# Nanobody mutations against a HEAT repeat domain-containing protein from Gammaproteobacteria

Target sequence: MNAQEFAEVVELLKSKDAMTYEDGYFSLLGNVDRYLAELVALMQAEAEPSMRGKYIELLGDCSTKEVIPILEAELSSSHREVRFWAYSQLAHNDHPEAKEISRKYKEDNPNEDWY

Starting nanobody, numbered sequentially along the chain: QVQLVESGGGSVQAGGSLRLSCAASGNTYSLALFGWFRQAPGKEREGVAALIPFEGSTYYADSVKGRFTVSLDNAKNTVYLQMNSLKPEDTALYYCAASRFTDFDDYLEENAYAYWGQGTQVTVSA

A model of the two together, with the target as the first chain:
Amino acid sequence: MNAQEFAEVVELLKSKDAMTYEDGYFSLLGNVDRYLAELVALMQAEAEPSMRGKYIELLGDCSTKEVIPILEAELSSSHREVRFWAYSQLAHNDHPEAKEISRKYKEDNPNEDWY
Amino acid sequence: QVQLVESGGGSVQAGGSLRLSCAASGNTYSLALFGWFRQAPGKEREGVAALIPFEGSTYYADSVKGRFTVSLDNAKNTVYLQMNSLKPEDTALYYCAASRFTDFDDYLEENAYAYWGQGTQVTVSA
């Protein structure tokens, strides 16, 4: 995926049509490591909680540990939807460190009921 | 990646009750929106109920408010539709649907959903 293709596929994530979003999401799977810096910058610049959550879900596909502190920072969001996606991606990350962060978060925040 | 399988359909007399089940499998932890739809013969498929688990929010079509209840059992990854006070006009093929995302204007519209079950038949006789 080249830089122009990346930019075009990122626009699909902004769609209000679920099938169009899914096309963008699956086109980015397997490319997250290559475009990690760009996706982190997009996520961090995004103020709308639902769209920020879409970037957080994608960042969970990163194969390296460097995404873990980035996801952990999002657990402090004032937006419940952002915290949900950060928790979900940490809890299901392959690295044990991410799972431990999610376990401690749930222990420290017993009032948050994630279905 | 995500599979939805409906069950619990059947035939019932008007005034009766049924509970539909939708078993989700695959990467279910990435699902943020669930919906129930129905399609009567010769009609367009219409939204019936929706649920956003992380908010606990539910939404219903006016035609079913007070009679139908959507819920989730997280331990079983199963969404339910409890249908009470059933009427002949509730006769339809009922579909479970799901989406990764909640940024939609109307959760009872089909374009909010990327994953669909095959449907389960509900028949309400007068």

All structures and binding outcomes here are computed predictions, with no measured affinities behind them.

## F54T/F101Q

The F54T/F101Q mutant comes out far behind the starting design in the prediction. Originally, F54 in CDR2 rests against target E81, F84 and W114 and hydrogen-bonds through its backbone to target R80, while F101 in CDR3 lies against target K54. The mutant has no reliable modelled pose. Losing aromatic surface is a plausible cause, but either mutation could be responsible.

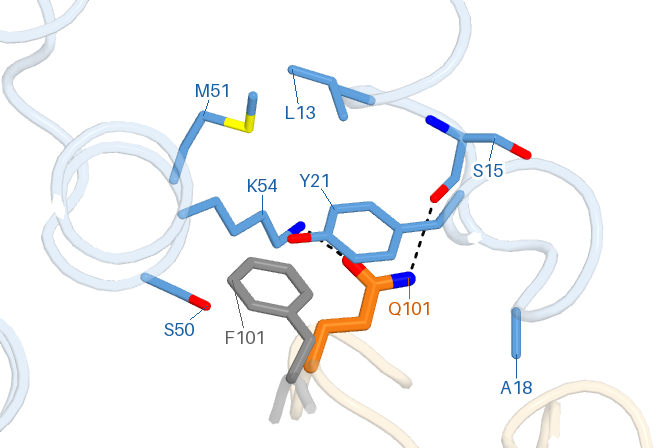
Binder F101Q near target Y21, S50 and K54, with the old side chain gray, the new one orange and target residues blue. Dashes in these pictures mark polar contacts in a single prediction; the text counts only contacts that most of the models share.

## S30R/E55D

S30R/E55D is predicted to strengthen binding and becomes the incumbent. In CDR1, serine 30 contacts only target W85. Arginine keeps that contact, adds salt bridges to target E57 and D61, and hydrogen-bonds to target Y25 and Q89, although binder Y29 loses its backbone hydrogen bond to target S88. CDR2 position 55 only grazes target R80 with either acid. A long cation reaching an acidic patch is the likelier source of the gain, though the mutations are not tested separately.

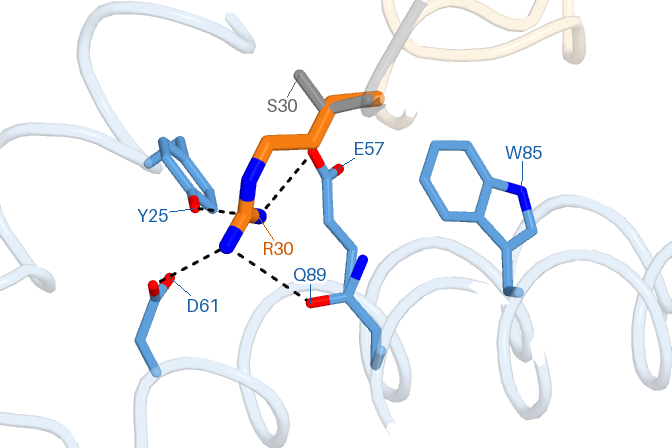
Binder S30R with target Y25, E57, D61, W85 and Q89.

## F54R/Y115L

With F54R/Y115L, predicted binding weakens sharply. In the incumbent, binder F54 sits against target R80, E81 and F84, and binder Y115 in CDR3 touches and hydrogen-bonds to target E22. No dependable pose emerges for the mutant. Arginine would bring positive charge close to target R80, and leucine cannot supply tyrosine's hydroxyl, so both changes may be costly.

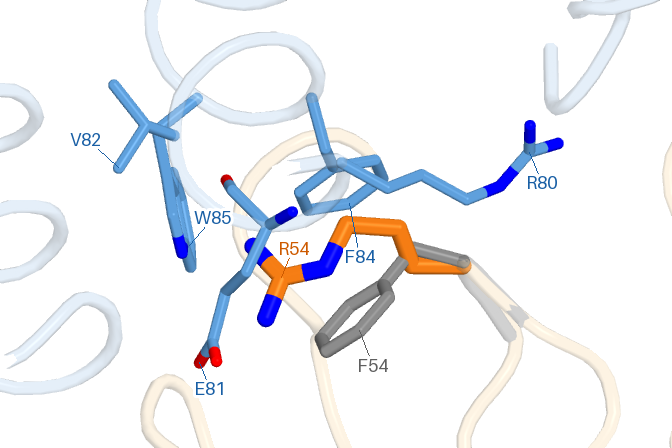
Binder F54R, laid onto the earlier design's pose, near target R80, E81 and F84.

## Y29L/F104Y

The prediction puts Y29L/F104Y far behind the incumbent. Leucine 29 in CDR1 still meets target H92, and tyrosine 104 in CDR3 still meets target K16 and A18. The losses lie elsewhere: binder R30 gives up its salt bridge to target D61, and binder R100 its packing and hydrogen bond with target Y25. The loops may shift subtly, but the contacts at the mutated sites do not explain the drop.

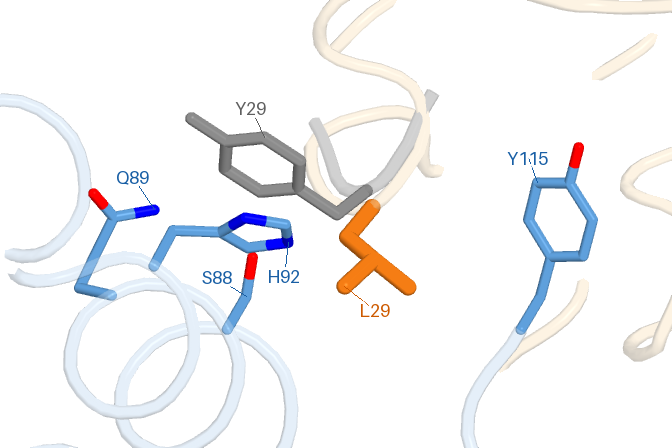
Binder Y29L with target S88, Q89, H92 and Y115.

## A32F/D55N

A32F/D55N is predicted to weaken binding greatly. Alanine 32 in CDR1 only brushes target F84 and W85, whereas phenylalanine presses against both and against target E81. Asparagine 55 loses the aspartate's faint contact with target R80. Binder D103 gains a backbone hydrogen bond to target K16, but binder R100 leaves target Y21. The added ring may crowd the interface, or the lost negative charge may matter.

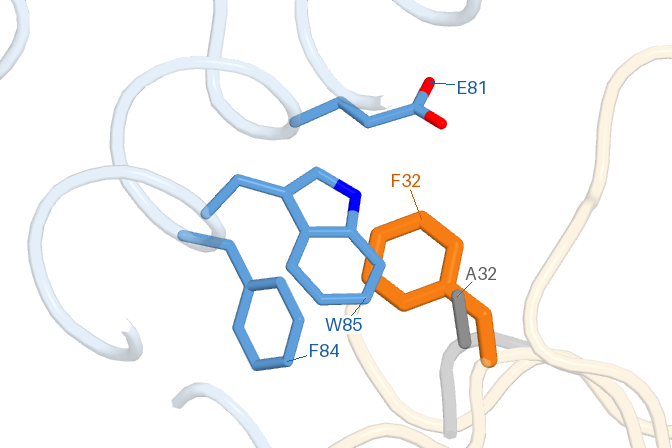
Binder A32F with target E81, F84 and W85.

## F101R

On its own, F101R comes out behind in the prediction. The phenylalanine lies against target Y21 and K54. Arginine retains these neighbors, reaches target K16 and hydrogen-bonds to the backbone of target S15, but places its positive charge near target K54. Binder D103 gains a backbone hydrogen bond to target K16, while binder F104 loses target A18. Repulsion in this lysine-rich region probably outweighs the new hydrogen bonds.

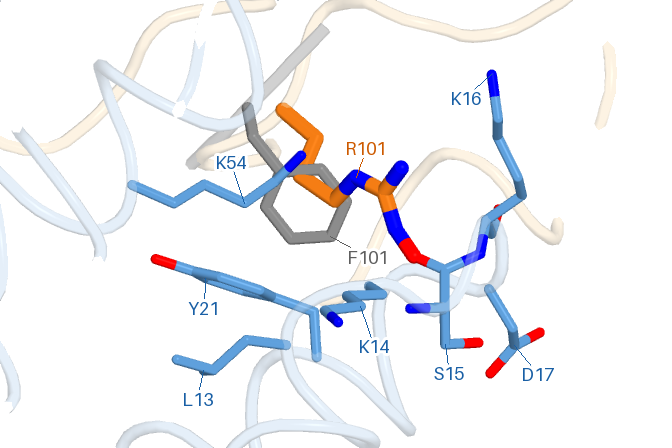
Binder F101R with target S15, K16, Y21 and K54.

## P53V

P53V comes out ahead in the prediction and is carried forward. Proline 53 in CDR2 has no persistent target contact in the incumbent, whereas valine settles against target F84. The gain belongs to this mutation alone and probably reflects a branched nonpolar side chain covering aromatic surface.

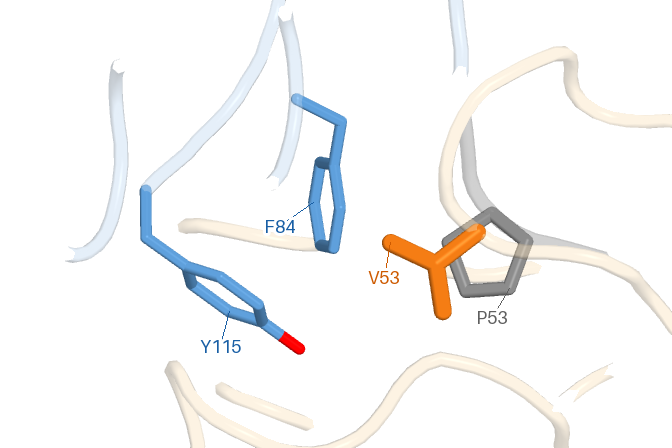
Binder P53V with target F84 and Y115.

## D55R/Y115E

A large loss of binding is predicted for D55R/Y115E. Position 55 still only skims target R80, now with a matching charge. At binder position 115, glutamate replaces the tyrosine's packing and hydrogen bond to target E22 with a close approach of negative charges. Binder Y29 also loses target Y115, binder F54 its backbone hydrogen bond to target W114, and binder R100 its packing on target Y25. Repulsion at target E22 is a likely contributor.

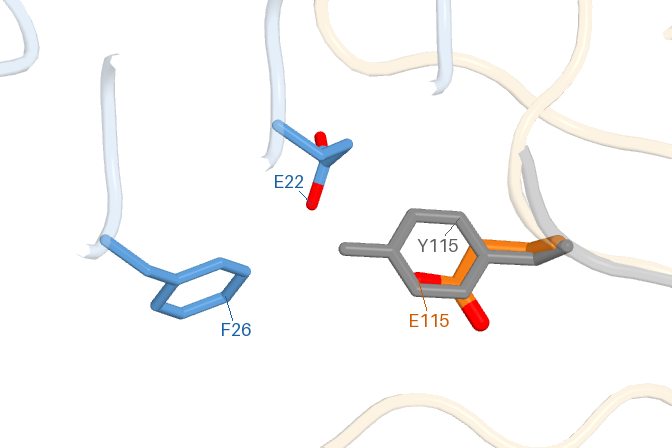
Binder Y115E with target E22 and F26.

## F54K/F104W

F54K/F104W falls far behind in the prediction. The incumbent's F54 lies against target R80, E81 and F84, with backbone hydrogen bonds to target R80 and W114, and its F104 covers target K16 and A18. The mutant cannot be placed with confidence. Lysine may suit the first site poorly, and tryptophan may be too bulky for the second.

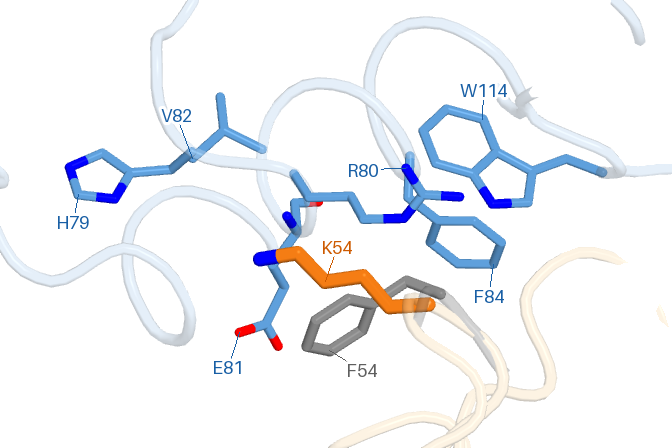
Binder F54K, laid onto the earlier design's pose, near target R80, E81, F84 and W114.

## A114R

The single mutation A114R is predicted to weaken binding. Alanine 114 in CDR3 fits against target A18 and E22. Arginine trades target A18 for M19 and forms a salt bridge with target E22. The contacts offer no clear reason for the loss, though an exposed salt bridge may not repay the cost of ordering a long side chain.

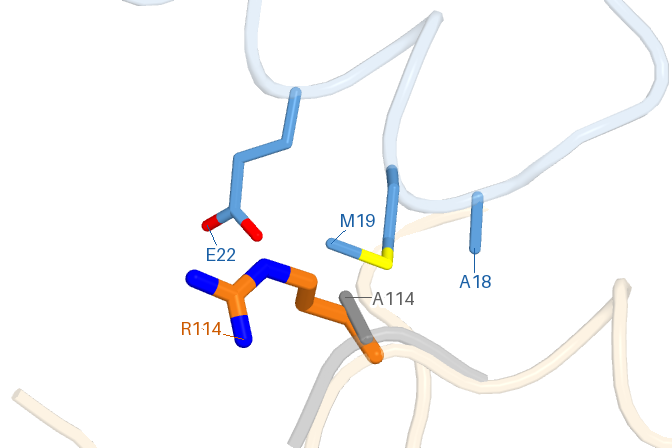
Binder A114R with target A18, M19 and E22.

## F54L

F54L alone comes out far behind in the prediction. Leucine keeps the packing with target R80, E81 and F84 and the backbone hydrogen bond to R80, but merely touches target W114 instead of hydrogen-bonding to it. Binder A32 loses target W85, V53 loses target F84, and framework N74 loses its hydrogen bond to the backbone of target D113. New contacts from binder F101 to target W85 and binder D103 to target K16 do not compensate. Since every replacement of F54 has fared badly, its flat ring probably seats this side of the interface.

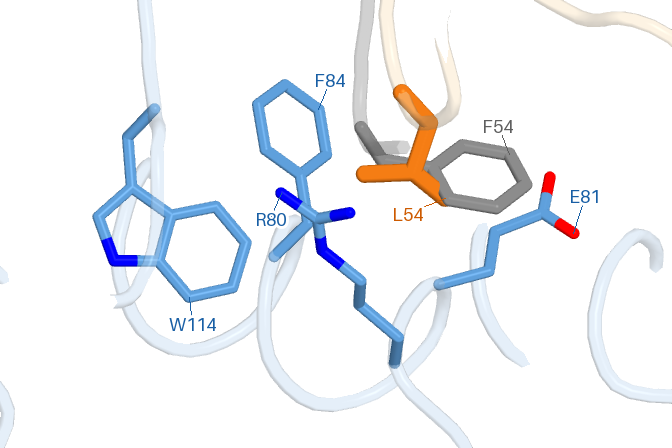
Binder F54L with target R80, E81, F84 and W114.

## V53I/F104L

Predicted binding strengthens with V53I/F104L, which replaces the incumbent. Isoleucine keeps valine's contact with target F84 and offers more nonpolar surface. Leucine 104 retains target K16 but releases A18, and binder F101 now reaches both. Binder D103 loses its salt bridge to target K16, and binder Y115 its packing on target E22. Better coverage of target F84 or a rearranged CDR3 could account for the gain.

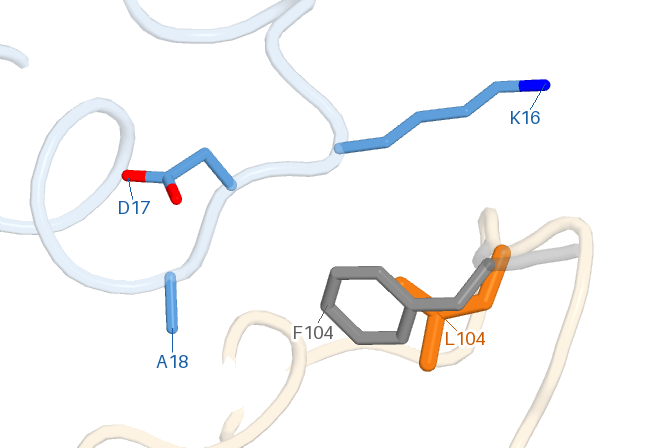
Binder F104L with target K16, D17 and A18.

## R100H/F101L

R100H/F101L comes out about level in the prediction, so the incumbent stays. In CDR3, arginine 100 forms salt bridges with target E22 and E57 and a hydrogen bond with target Y25. Histidine hydrogen-bonds to those acids instead and still lies against target Y21 and Y25. Leucine 101 keeps target K16, A18 and Y21 but loses K54. Binder R30 gains packing on target Y25 and loses its salt bridge to target D61. Preserving polar partners at 100 and nonpolar bulk at 101 may explain the tolerance.

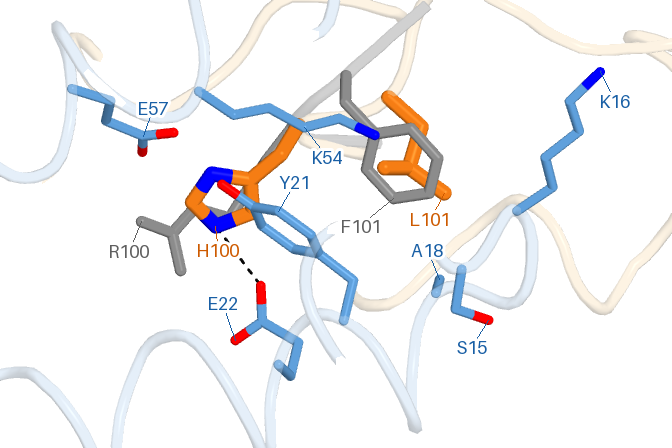
Binder R100H/F101L with target K16, A18, Y21, E22, K54 and E57.

## Y29F/D103G

In the prediction, Y29F/D103G comes out behind. Phenylalanine 29 retains target H92 and Y115 and adds a backbone hydrogen bond to the latter. Glycine 103 in CDR3 escapes the aspartate's proximity to acidic target E48 and bonds through its backbone to target K16, but forfeits contact with target S50 and a salt bridge to target K54. Binder R100 and Y115 gain packing on target E22, while binder F101 loses target Y21. The missing salt bridge or a looser loop may be responsible.

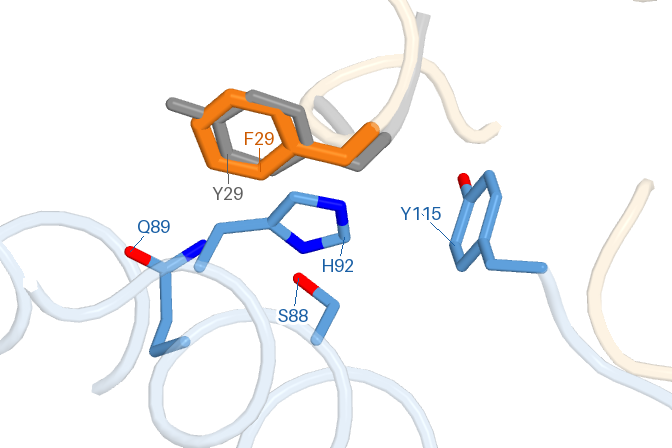
Binder Y29F with target S88, Q89, H92 and Y115.

## R30K/T102L

R30K/T102L is predicted to weaken binding substantially. Lysine 30 still reaches target Y25 and D61 and adds a hydrogen bond to target Q89, but bonds to the backbone of target E57 in place of arginine's salt bridge. In CDR3, threonine 102 hydrogen-bonds to target S50 and E81, whereas leucine only rests against E81. Binder R100 loses target Y21, and scattered packing gains elsewhere do not make up the deficit. Leaving polar target groups without their partners is a plausible cause.

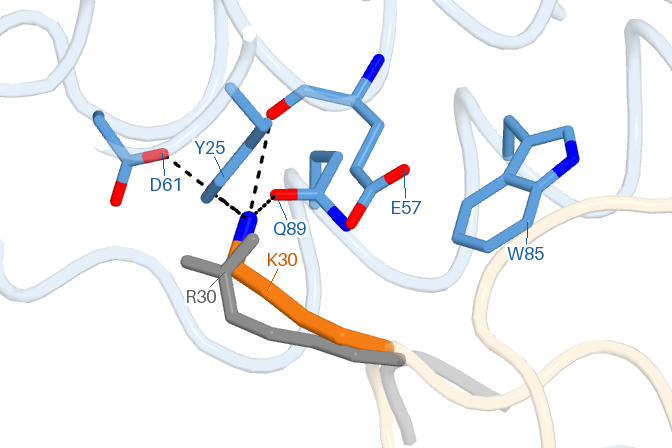
Binder R30K with target Y25, E57, D61, W85 and Q89.

## Final design

The best design carries S30R/P53I/E55D/F104L relative to the start. It comes out far ahead of the starting nanobody in the prediction, and its interface is modelled with confidence.

Final sequence: QVQLVESGGGSVQAGGSLRLSCAASGNTYRLALFGWFRQAPGKEREGVAALIIFDGSTYYADSVKGRFTVSLDNAKNTVYLQMNSLKPEDTALYYCAASRFTDLDDYLEENAYAYWGQGTQVTVSA

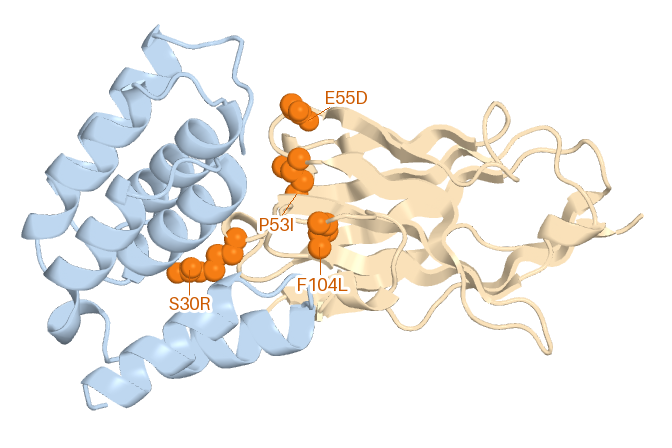
The final complex, with the target pale blue, the binder pale orange and side chains that differ from the start as orange spheres.

## What the target wants from a binder

The predictions favor phenylalanine at binder position 54, against target R80, E81 and F84, beside a branched nonpolar residue at 53 that covers target F84. These positions have direct support from single mutations, as does a nonpolar residue over arginine at 101, near target Y21 and K54, and alanine over arginine at 114.

Paired mutations give less certain guidance. They favor arginine at binder position 30 for target E57 and D61, and a hydrogen-bond donor at 100, arginine or histidine, for target E22 and E57. They also support keeping binder T102 for target S50 and E81, D103 for target K54, Y115 for target E22, and Y29 against target H92, with leucine at 104 beside target K16.

The predictions argue against removing the ring at binder position 54, placing positive charge near target K54 or negative charge near target E22, and, more tentatively, adding bulk at binder positions 32 and 104. A new contact or salt bridge is not by itself enough to improve predicted binding.